# Fitting a minibinder to a charged helix and loop of Pvc16

A protein surface rich in charged side chains poses a chemical problem: each charge that a binder buries gives up water and needs a partner in return, while nonpolar surface is scarce. The target here, a Pvc16 N-terminal domain-containing protein from Gammaproteobacteria, presents such a site, with glutamates and arginines interspersed among small hydrophobic patches along a helix and the following loop.

Target sequence: MDPLILHKVQQTLQALIERRVLALDNDSEREIELSFVAPDESFVSELSTRPVINCYLIGIAEDRSRRRSDPVRAVINDQKTSSTIYQEPRYVDISYMLTVWSKDKTGSALIEHMLIGYLITGLGYFDFLPTDLQQAFQLNTDPFGIRMTLFGSEHSEKVTGQVWQAMGSTPKPSLMLSLSIPVTIAEPGAVSVVREIDRAMEHH

The starting design is a helical minibinder of 74 residues: GEAEIERLMAEFYRGVQQLGEPAFVRKLIRRFERGRLERVAERDPFVRELYDVMQRLRGNPRFQAELERMLAAQ

Predicted structure:
Amino acid sequence: MDPLILHKVQQTLQALIERRVLALDNDSEREIELSFVAPDESFVSELSTRPVINCYLIGIAEDRSRRRSDPVRAVINDQKTSSTIYQEPRYVDISYMLTVWSKDKTGSALIEHMLIGYLITGLGYFDFLPTDLQQAFQLNTDPFGIRMTLFGSEHSEKVTGQVWQAMGSTPKPSLMLSLSIPVTIAEPGAVSVVREIDRAMEHH
Amino acid sequence: GEAEIERLMAEFYRGVQQLGEPAFVRKLIRRFERGRLERVAERDPFVRELYDVMQRLRGNPRFQAELERMLAAQ
Repeated sequence: MDPLILHKVQQTLQALIERRVLALDNDSEREIELSFVAPDESFVSELSTRPVINCYLIGIAEDRSRRRSDPVRAVINDQKTSSTIYQEPRYVDISYMLTVWSKDKTGSALIEHMLIGYLITGLGYFDFLPTDLQQAFQLNTDPFGIRMTLFGSEHSEKVTGQVWQAMGSTPKPSLMLSLSIPVTIAEPGAVSVVREIDRAMEHH
Repeated sequence: GEAEIERLMAEFYRGVQQLGEPAFVRKLIRRFERGRLERVAERDPFVRELYDVMQRLRGNPRFQAELERMLAAQ
């Protein structure tokens, strides 16, 4: 198990947002910043004139819905000439609260709605965190992948007025981005060779 | 020499193709012209590879014309 898996996921997510969300902004003079810190009073007081997309990790839980009942998974290569046997991993679901911030004197709400639109458009096409981008950050979750889910309305149960009061901030529209990460990926074949032998022995 | 420029231009096009998103590439070109591409290259290894090639092509007239064409392409 890679102890840096969440660190690498953050790096990969940051690169994805740069490529697919921030690139949607046609204004050649505007720079949009990314922030991963809590959007508390300190964050708000330190806002610059640049708009900010804030990606705050607000929740971590086990994702039991992705675990298959079969303890092993066979993955057939593209040529259908061989099979690699994997042990079924455990999955962790991490939740980012996505919020948008602007200090523009006359148009802050309009810019914030624009940023929300960029987030929905840029991230709405992905069911999984792209594997080529994961590989760039030495993150290997194959063959399971990191499932991405963007939920605007479901996050209301996790982000309450009490959460906003604890941060010392006025409630803002937010999006929830969930990533389901396979965290206990074993080396392929080690356990599966024993299981295949056991299956063959059972037929005798 | 001219062979070196041809090789670097081929590497530039390969890097652009690898990124695959024209809008993102245009943003990168503008950051490069403003001296601000290094910050993105620190975070994205594919951008780092492209940035290193662009640095070696800096000042070359063929490269400059290509950047102008790509920014105009929408």

All structures and binding outcomes below are computed predictions, unsupported by experimental measurement. Each trial makes one mutation in the reference, the best design so far, and only improvements are carried forward.

## 1. Tyrosine in place of Arg30

Arg30, in binder helix 2, rests against target Ser28. With tyrosine here, predicted binding is essentially unchanged. The ring finds no lasting partner and the binder shifts, giving up some packing with target Ala23 and Asp25. The arginine's contact appears dispensable.

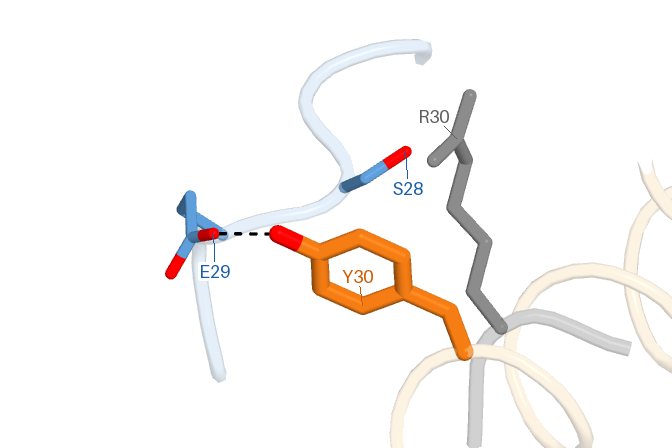
Tyrosine (orange) in place of Arg30 (gray), with target Ser28 and Glu29 (blue). The close-ups each come from a single predicted structure, whose polar contacts are dashed; the text goes by what most predictions agree on, which may be fewer bonds.

## 2. Tyrosine in place of Arg34

Further along helix 2, Arg34 hydrogen-bonds to the backbone of target Ser28 and forms a salt bridge with Glu29. Tyrosine is predicted to be deleterious. The binder can no longer be placed reliably, perhaps because a rigid, neutral ring cannot reproduce those polar links to the loop.

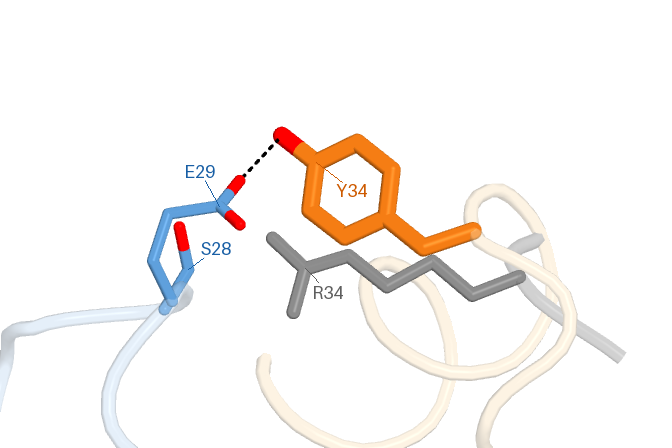
Tyrosine in place of Arg34, with target Ser28 and Glu29.

## 3. Tyrosine in place of Asp44

Asp44, in the binder loop between helices 3 and 4, pairs with target Arg19. The mutation is expected to hurt. No well-defined complex emerges, plausibly because tyrosine removes the complementary charge while adding bulk.

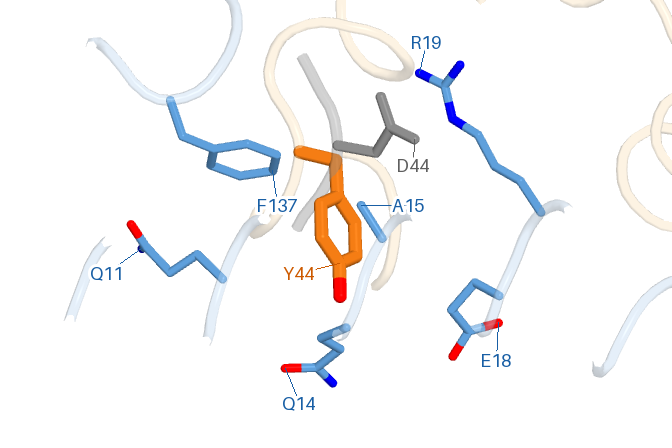
Tyrosine in place of Asp44, overlaid on the reference pose, with target residues including Glu18, Arg19 and Phe137.

## 4. Tyrosine in place of Phe24

Phe24, in binder helix 2, lies across target Glu18, Arg19 and Ala23. Adding a hydroxyl is predicted to be neutral. Tyrosine still covers Glu18 and Arg19, though not Ala23, and salt bridges to target Glu31 and Glu33 appear elsewhere. Either ring seems adequate in this background.

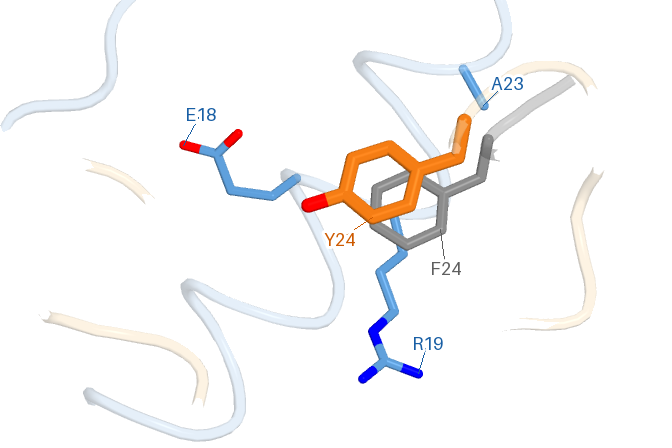
Tyrosine in place of Phe24, with target Glu18, Arg19 and Ala23.

## 5. Valine in place of Phe24

The same ring over target Glu18, Arg19 and Ala23 now gives way to a small, branched side chain. Predicted binding is reduced, and the binding geometry becomes uncertain. Valine probably lacks the reach and breadth to cover the methylene groups of the target's charged side chains.

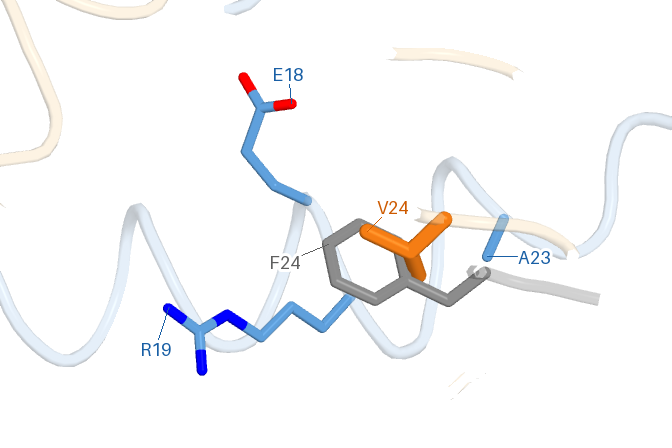
Valine in place of Phe24, with target Glu18, Arg19 and Ala23.

## 6. Histidine in place of Gly15

Gly15, in binder helix 1, has no persistent contact with the target. Histidine is expected to help, and it enters the reference. It makes no lasting contact either, although binder Arg31 gains links to target Ile32 and Glu33, binder Arg34 reaches Glu31, and some helix 2 packing is lost. The benefit may be indirect, since replacing glycine often steadies a helix.

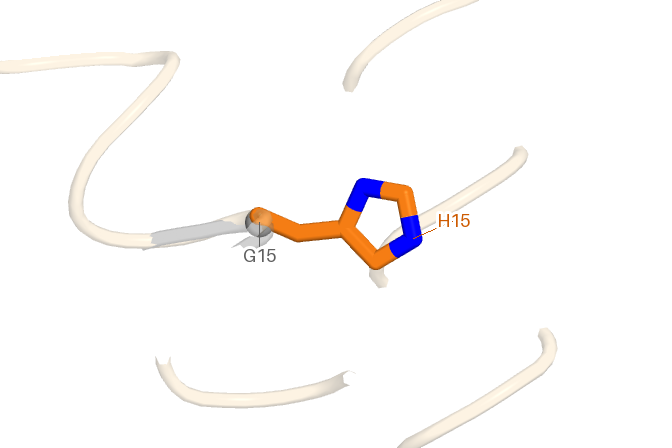
Histidine in place of Gly15, with the earlier binder overlaid on the new pose and no target residue nearby.

## 7. Histidine in place of Arg36

Arg36, in binder helix 3, lies against target Glu31 and forms a salt bridge with it, but also sits near the like charge of target Arg50. The mutation is predicted to be strongly deleterious. No dependable pose remains, suggesting that the short, mostly neutral histidine sacrifices a pairing worth more than any relief from repulsion.

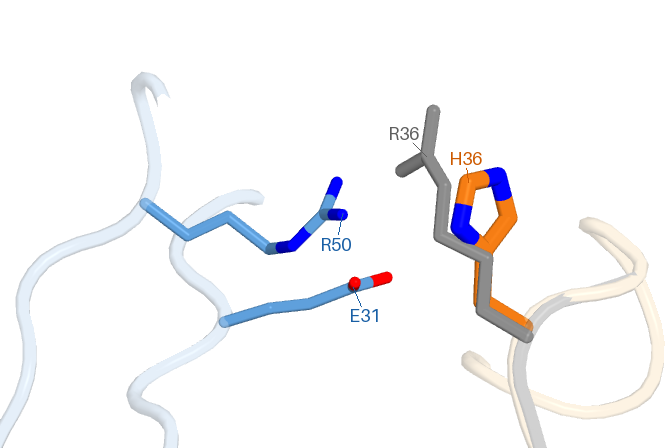
Histidine in place of Arg36, overlaid on the reference pose, with target Glu31 and Arg50.

## 8. Leucine in place of Arg43

Also in helix 3, Arg43 bridges target Glu18 and Glu33 and meets Gln14 through packing and a backbone hydrogen bond. Predicted binding is greatly reduced with leucine, and the binder's placement is unresolved. The likely cost is leaving two target carboxylates without this positive partner.

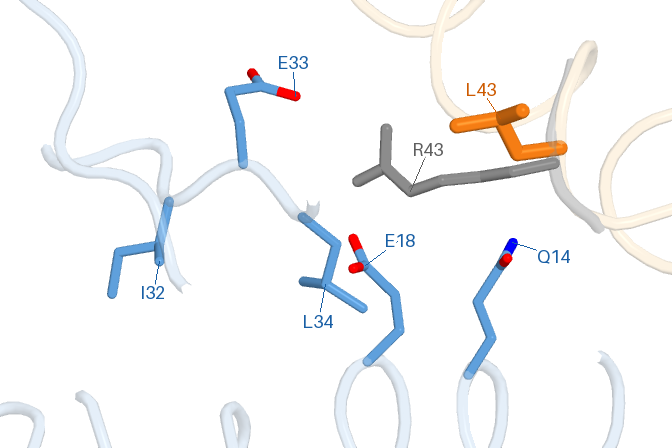
Leucine in place of Arg43, overlaid on the reference pose, with target residues including Gln14, Glu18 and Glu33.

## 9. Arginine in place of Ala23

The binder's Ala23, early in helix 2, holds no consistent target contact in the reference. Arginine is expected to make little difference and is not kept. It reaches target Ala23 and Leu24, and packing grows elsewhere, but binder Arg31 and Arg34 lose the polar links gained in trial 6. These changes may cancel.

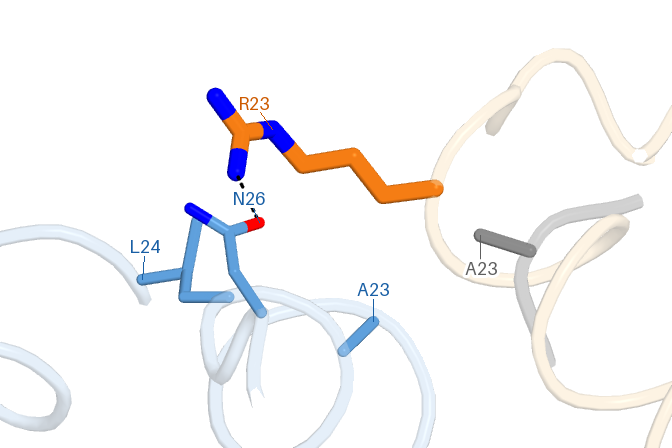
Arginine in place of binder Ala23, with target Ala23, Leu24 and Asn26.

## 10. Tryptophan in place of Lys27

Lys27, in binder helix 2, donates a hydrogen bond to the backbone of target Asp25. Predicted binding is improved, and this variant becomes the reference. The indole lies against target Glu18, Leu22 and Ala23. Covering this partly nonpolar patch probably outweighs the loss of the hydrogen bond and of some polar contacts made by binder Arg31 and Arg34.

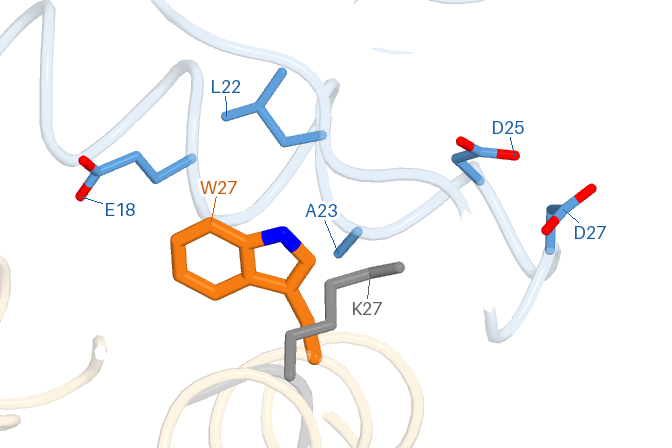
Tryptophan in place of Lys27, with target Glu18, Leu22, Ala23, Asp25 and Asp27.

## 11. Aspartate in place of Asn60

Asn60 occupies a binder loop away from the target. Introducing a negative charge is predicted to be neutral, so the reference stands. Aspartate also stays clear of the interface, which probably explains the indifference.

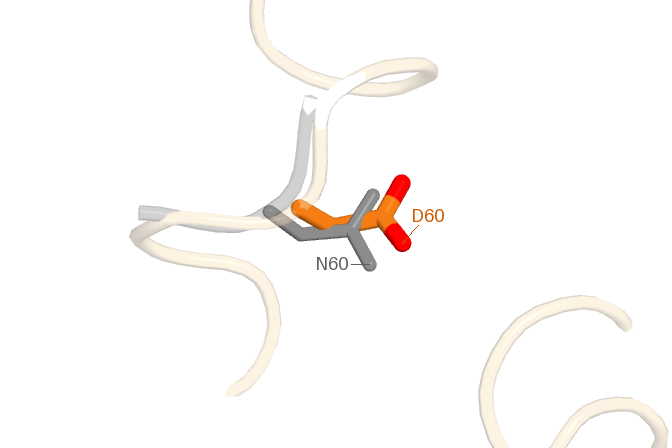
Aspartate in place of Asn60, with no target residue close enough to show.

## 12. Lysine in place of Arg34

Binder Arg34 now pairs with target Glu31 while still bonding to the Ser28 backbone. Lysine leaves predicted binding about the same. It keeps the hydrogen bond but loses the salt bridge. Taken with the tyrosine result, this suggests that a flexible, cationic donor matters more here than that particular ion pair.

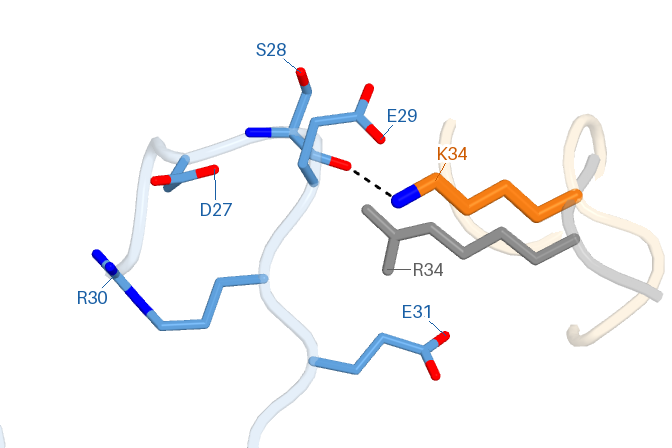
Lysine in place of Arg34, with the target loop from Asp27 to Glu31.

## 13. Phenylalanine in place of Leu19

Leu19, in binder helix 1, only grazes target Arg19. The larger side chain is expected to hurt. Phenylalanine does settle against Arg19, and binder Arg31 adds packing with target Glu31, so the contacts do not explain the result.

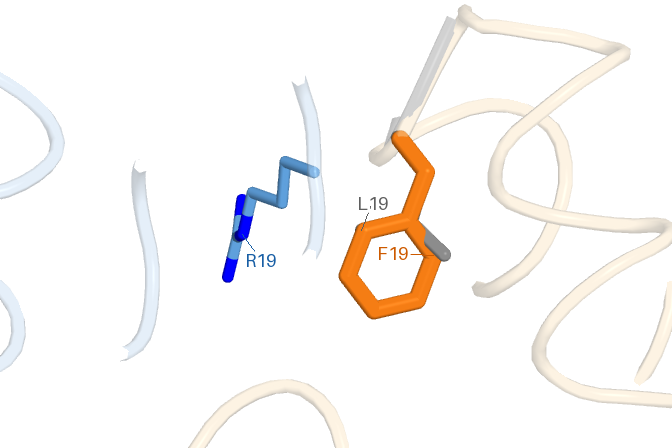
Phenylalanine in place of binder Leu19, with target Arg19.

## 14. Glutamate in place of Arg39

Arg39, in binder helix 3, has no stable target partner in the reference. Reversing its charge is predicted to be beneficial, and the mutation is retained. Glutamate gains no direct contact, leaving the cause uncertain. Longer-range electrostatics may contribute, since this helix is rich in arginine and Arg39 lies near target Arg50 in the starting model.

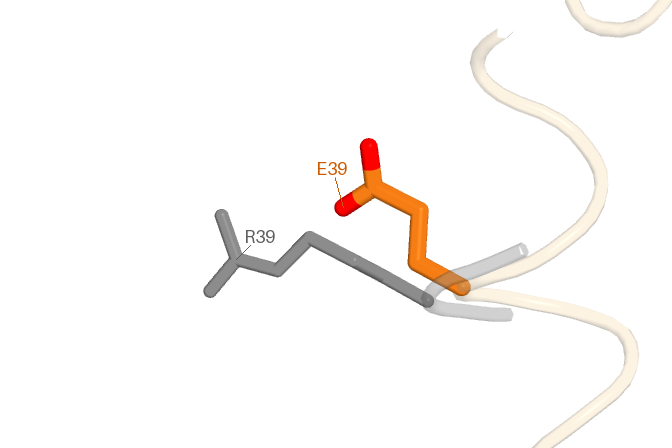
Glutamate in place of Arg39, with no target residue in range.

## 15. Arginine in place of Ala23

With Trp27 and Glu39 now in the reference, binder Ala23 lightly brushes target Ala23. Arginine improves predicted binding and is carried forward. It meets target Ala23 and Leu24 as in trial 9, presumably through its aliphatic stem, but this time no contacts are lost elsewhere, which may explain the different outcome.

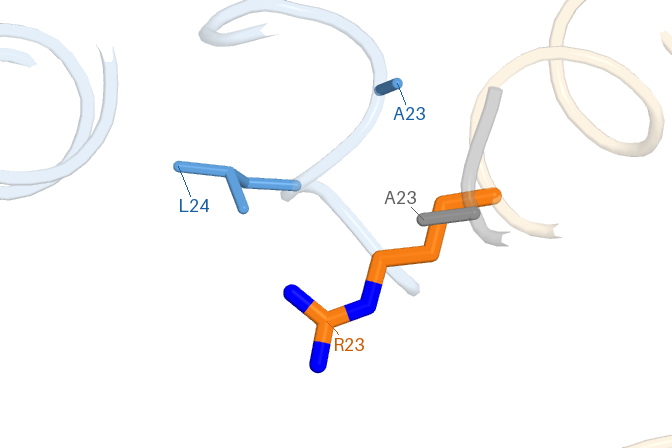
Arginine in place of binder Ala23, with target Ala23 and Leu24.

## 16. Tyrosine in place of Glu21

Glu21, in the binder loop before helix 2, forms a salt bridge with target Arg20. Tyrosine is expected to hurt severely. The binder adopts a different pose, with the ring against target Phe126 and Pro130. The original charge pair may help hold the binder in register.

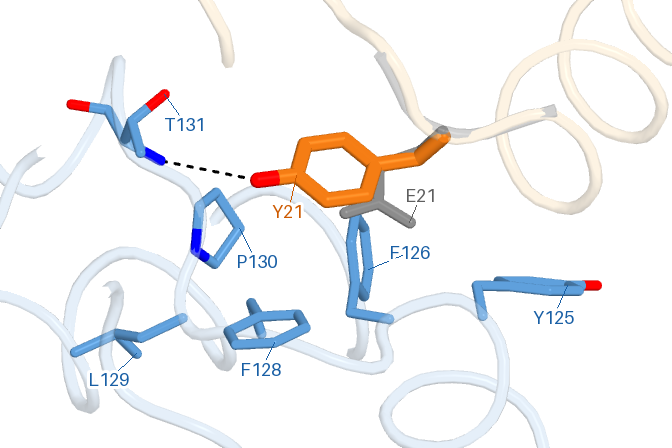
Tyrosine in place of Glu21, with the earlier binder overlaid on the new pose and target residues including Phe126 and Pro130.

## 17. Tyrosine in place of Phe24

In the current reference, binder Phe24 covers target Glu18 and Arg19. Tyrosine, neutral in trial 4, is now predicted to be deleterious. It keeps both contacts and adds target Ala23, while binder Phe46 loses touch with target Leu133. With Arg23 and Trp27 nearby, the binder may have less freedom to accommodate the hydroxyl.

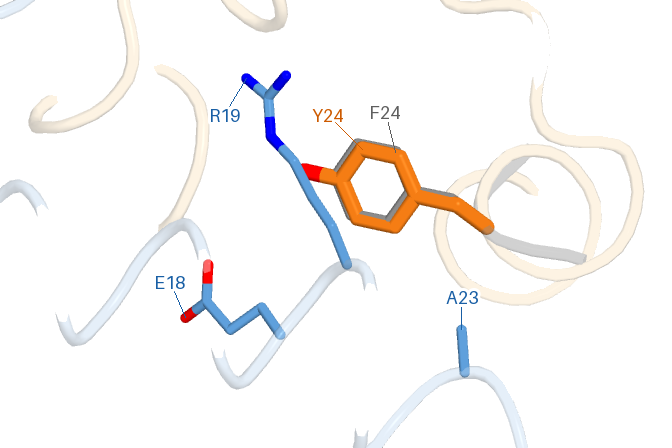
Tyrosine in place of Phe24, shown with target Glu18, Arg19 and Ala23.

## The resulting design and what the site favors

The best design combines His15, Arg23, Trp27 and Glu39, and its predicted binding is greatly improved over the start, with a confidently modelled interface.

Final sequence: GEAEIERLMAEFYRHVQQLGEPRFVRWLIRRFERGRLEEVAERDPFVRELYDVMQRLRGNPRFQAELERMLAAQ

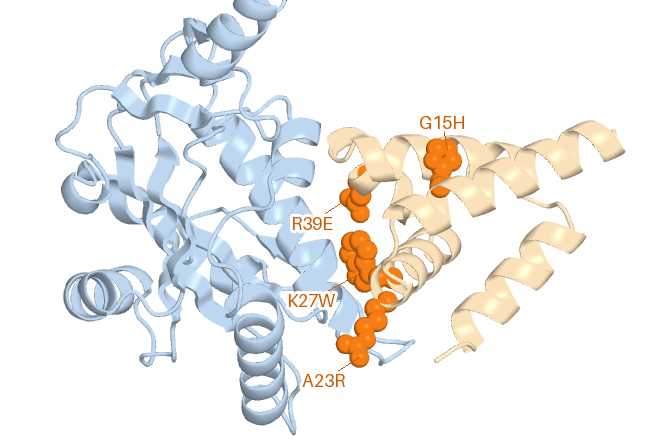
The final complex, with the target pale blue, the binder pale orange and the side chains that differ from the start as orange spheres.

The predictions favor a binder that matches the site's charges locally. Acidic side chains at binder positions 21 and 44 meet target Arg20 and Arg19, while arginines at 36 and 43 meet target Glu31 and Glu18. Binder position 34 accepts arginine or lysine as a donor to the target's Ser28 backbone.

Among these polar anchors, the models favor broad packing on the target helix, supplied by phenylalanine at binder position 24, tryptophan at 27 and, once Trp27 and Glu39 are present, arginine at 23. Binder Pro45 and Phe46 cover target Leu133, Ala136 and Phe137, although neither position is tested. Away from direct contact, histidine at 15 and glutamate at 39 are preferred for less certain reasons.

The predictions argue against trading the charged anchors for aromatic or aliphatic residues, enlarging binder Leu19 to phenylalanine, and replacing binder Phe24 with valine or, in the final background, tyrosine. Added bulk is favored where it covers the target patch from Leu22 to Leu24 while the anchoring charge pairs stay in place.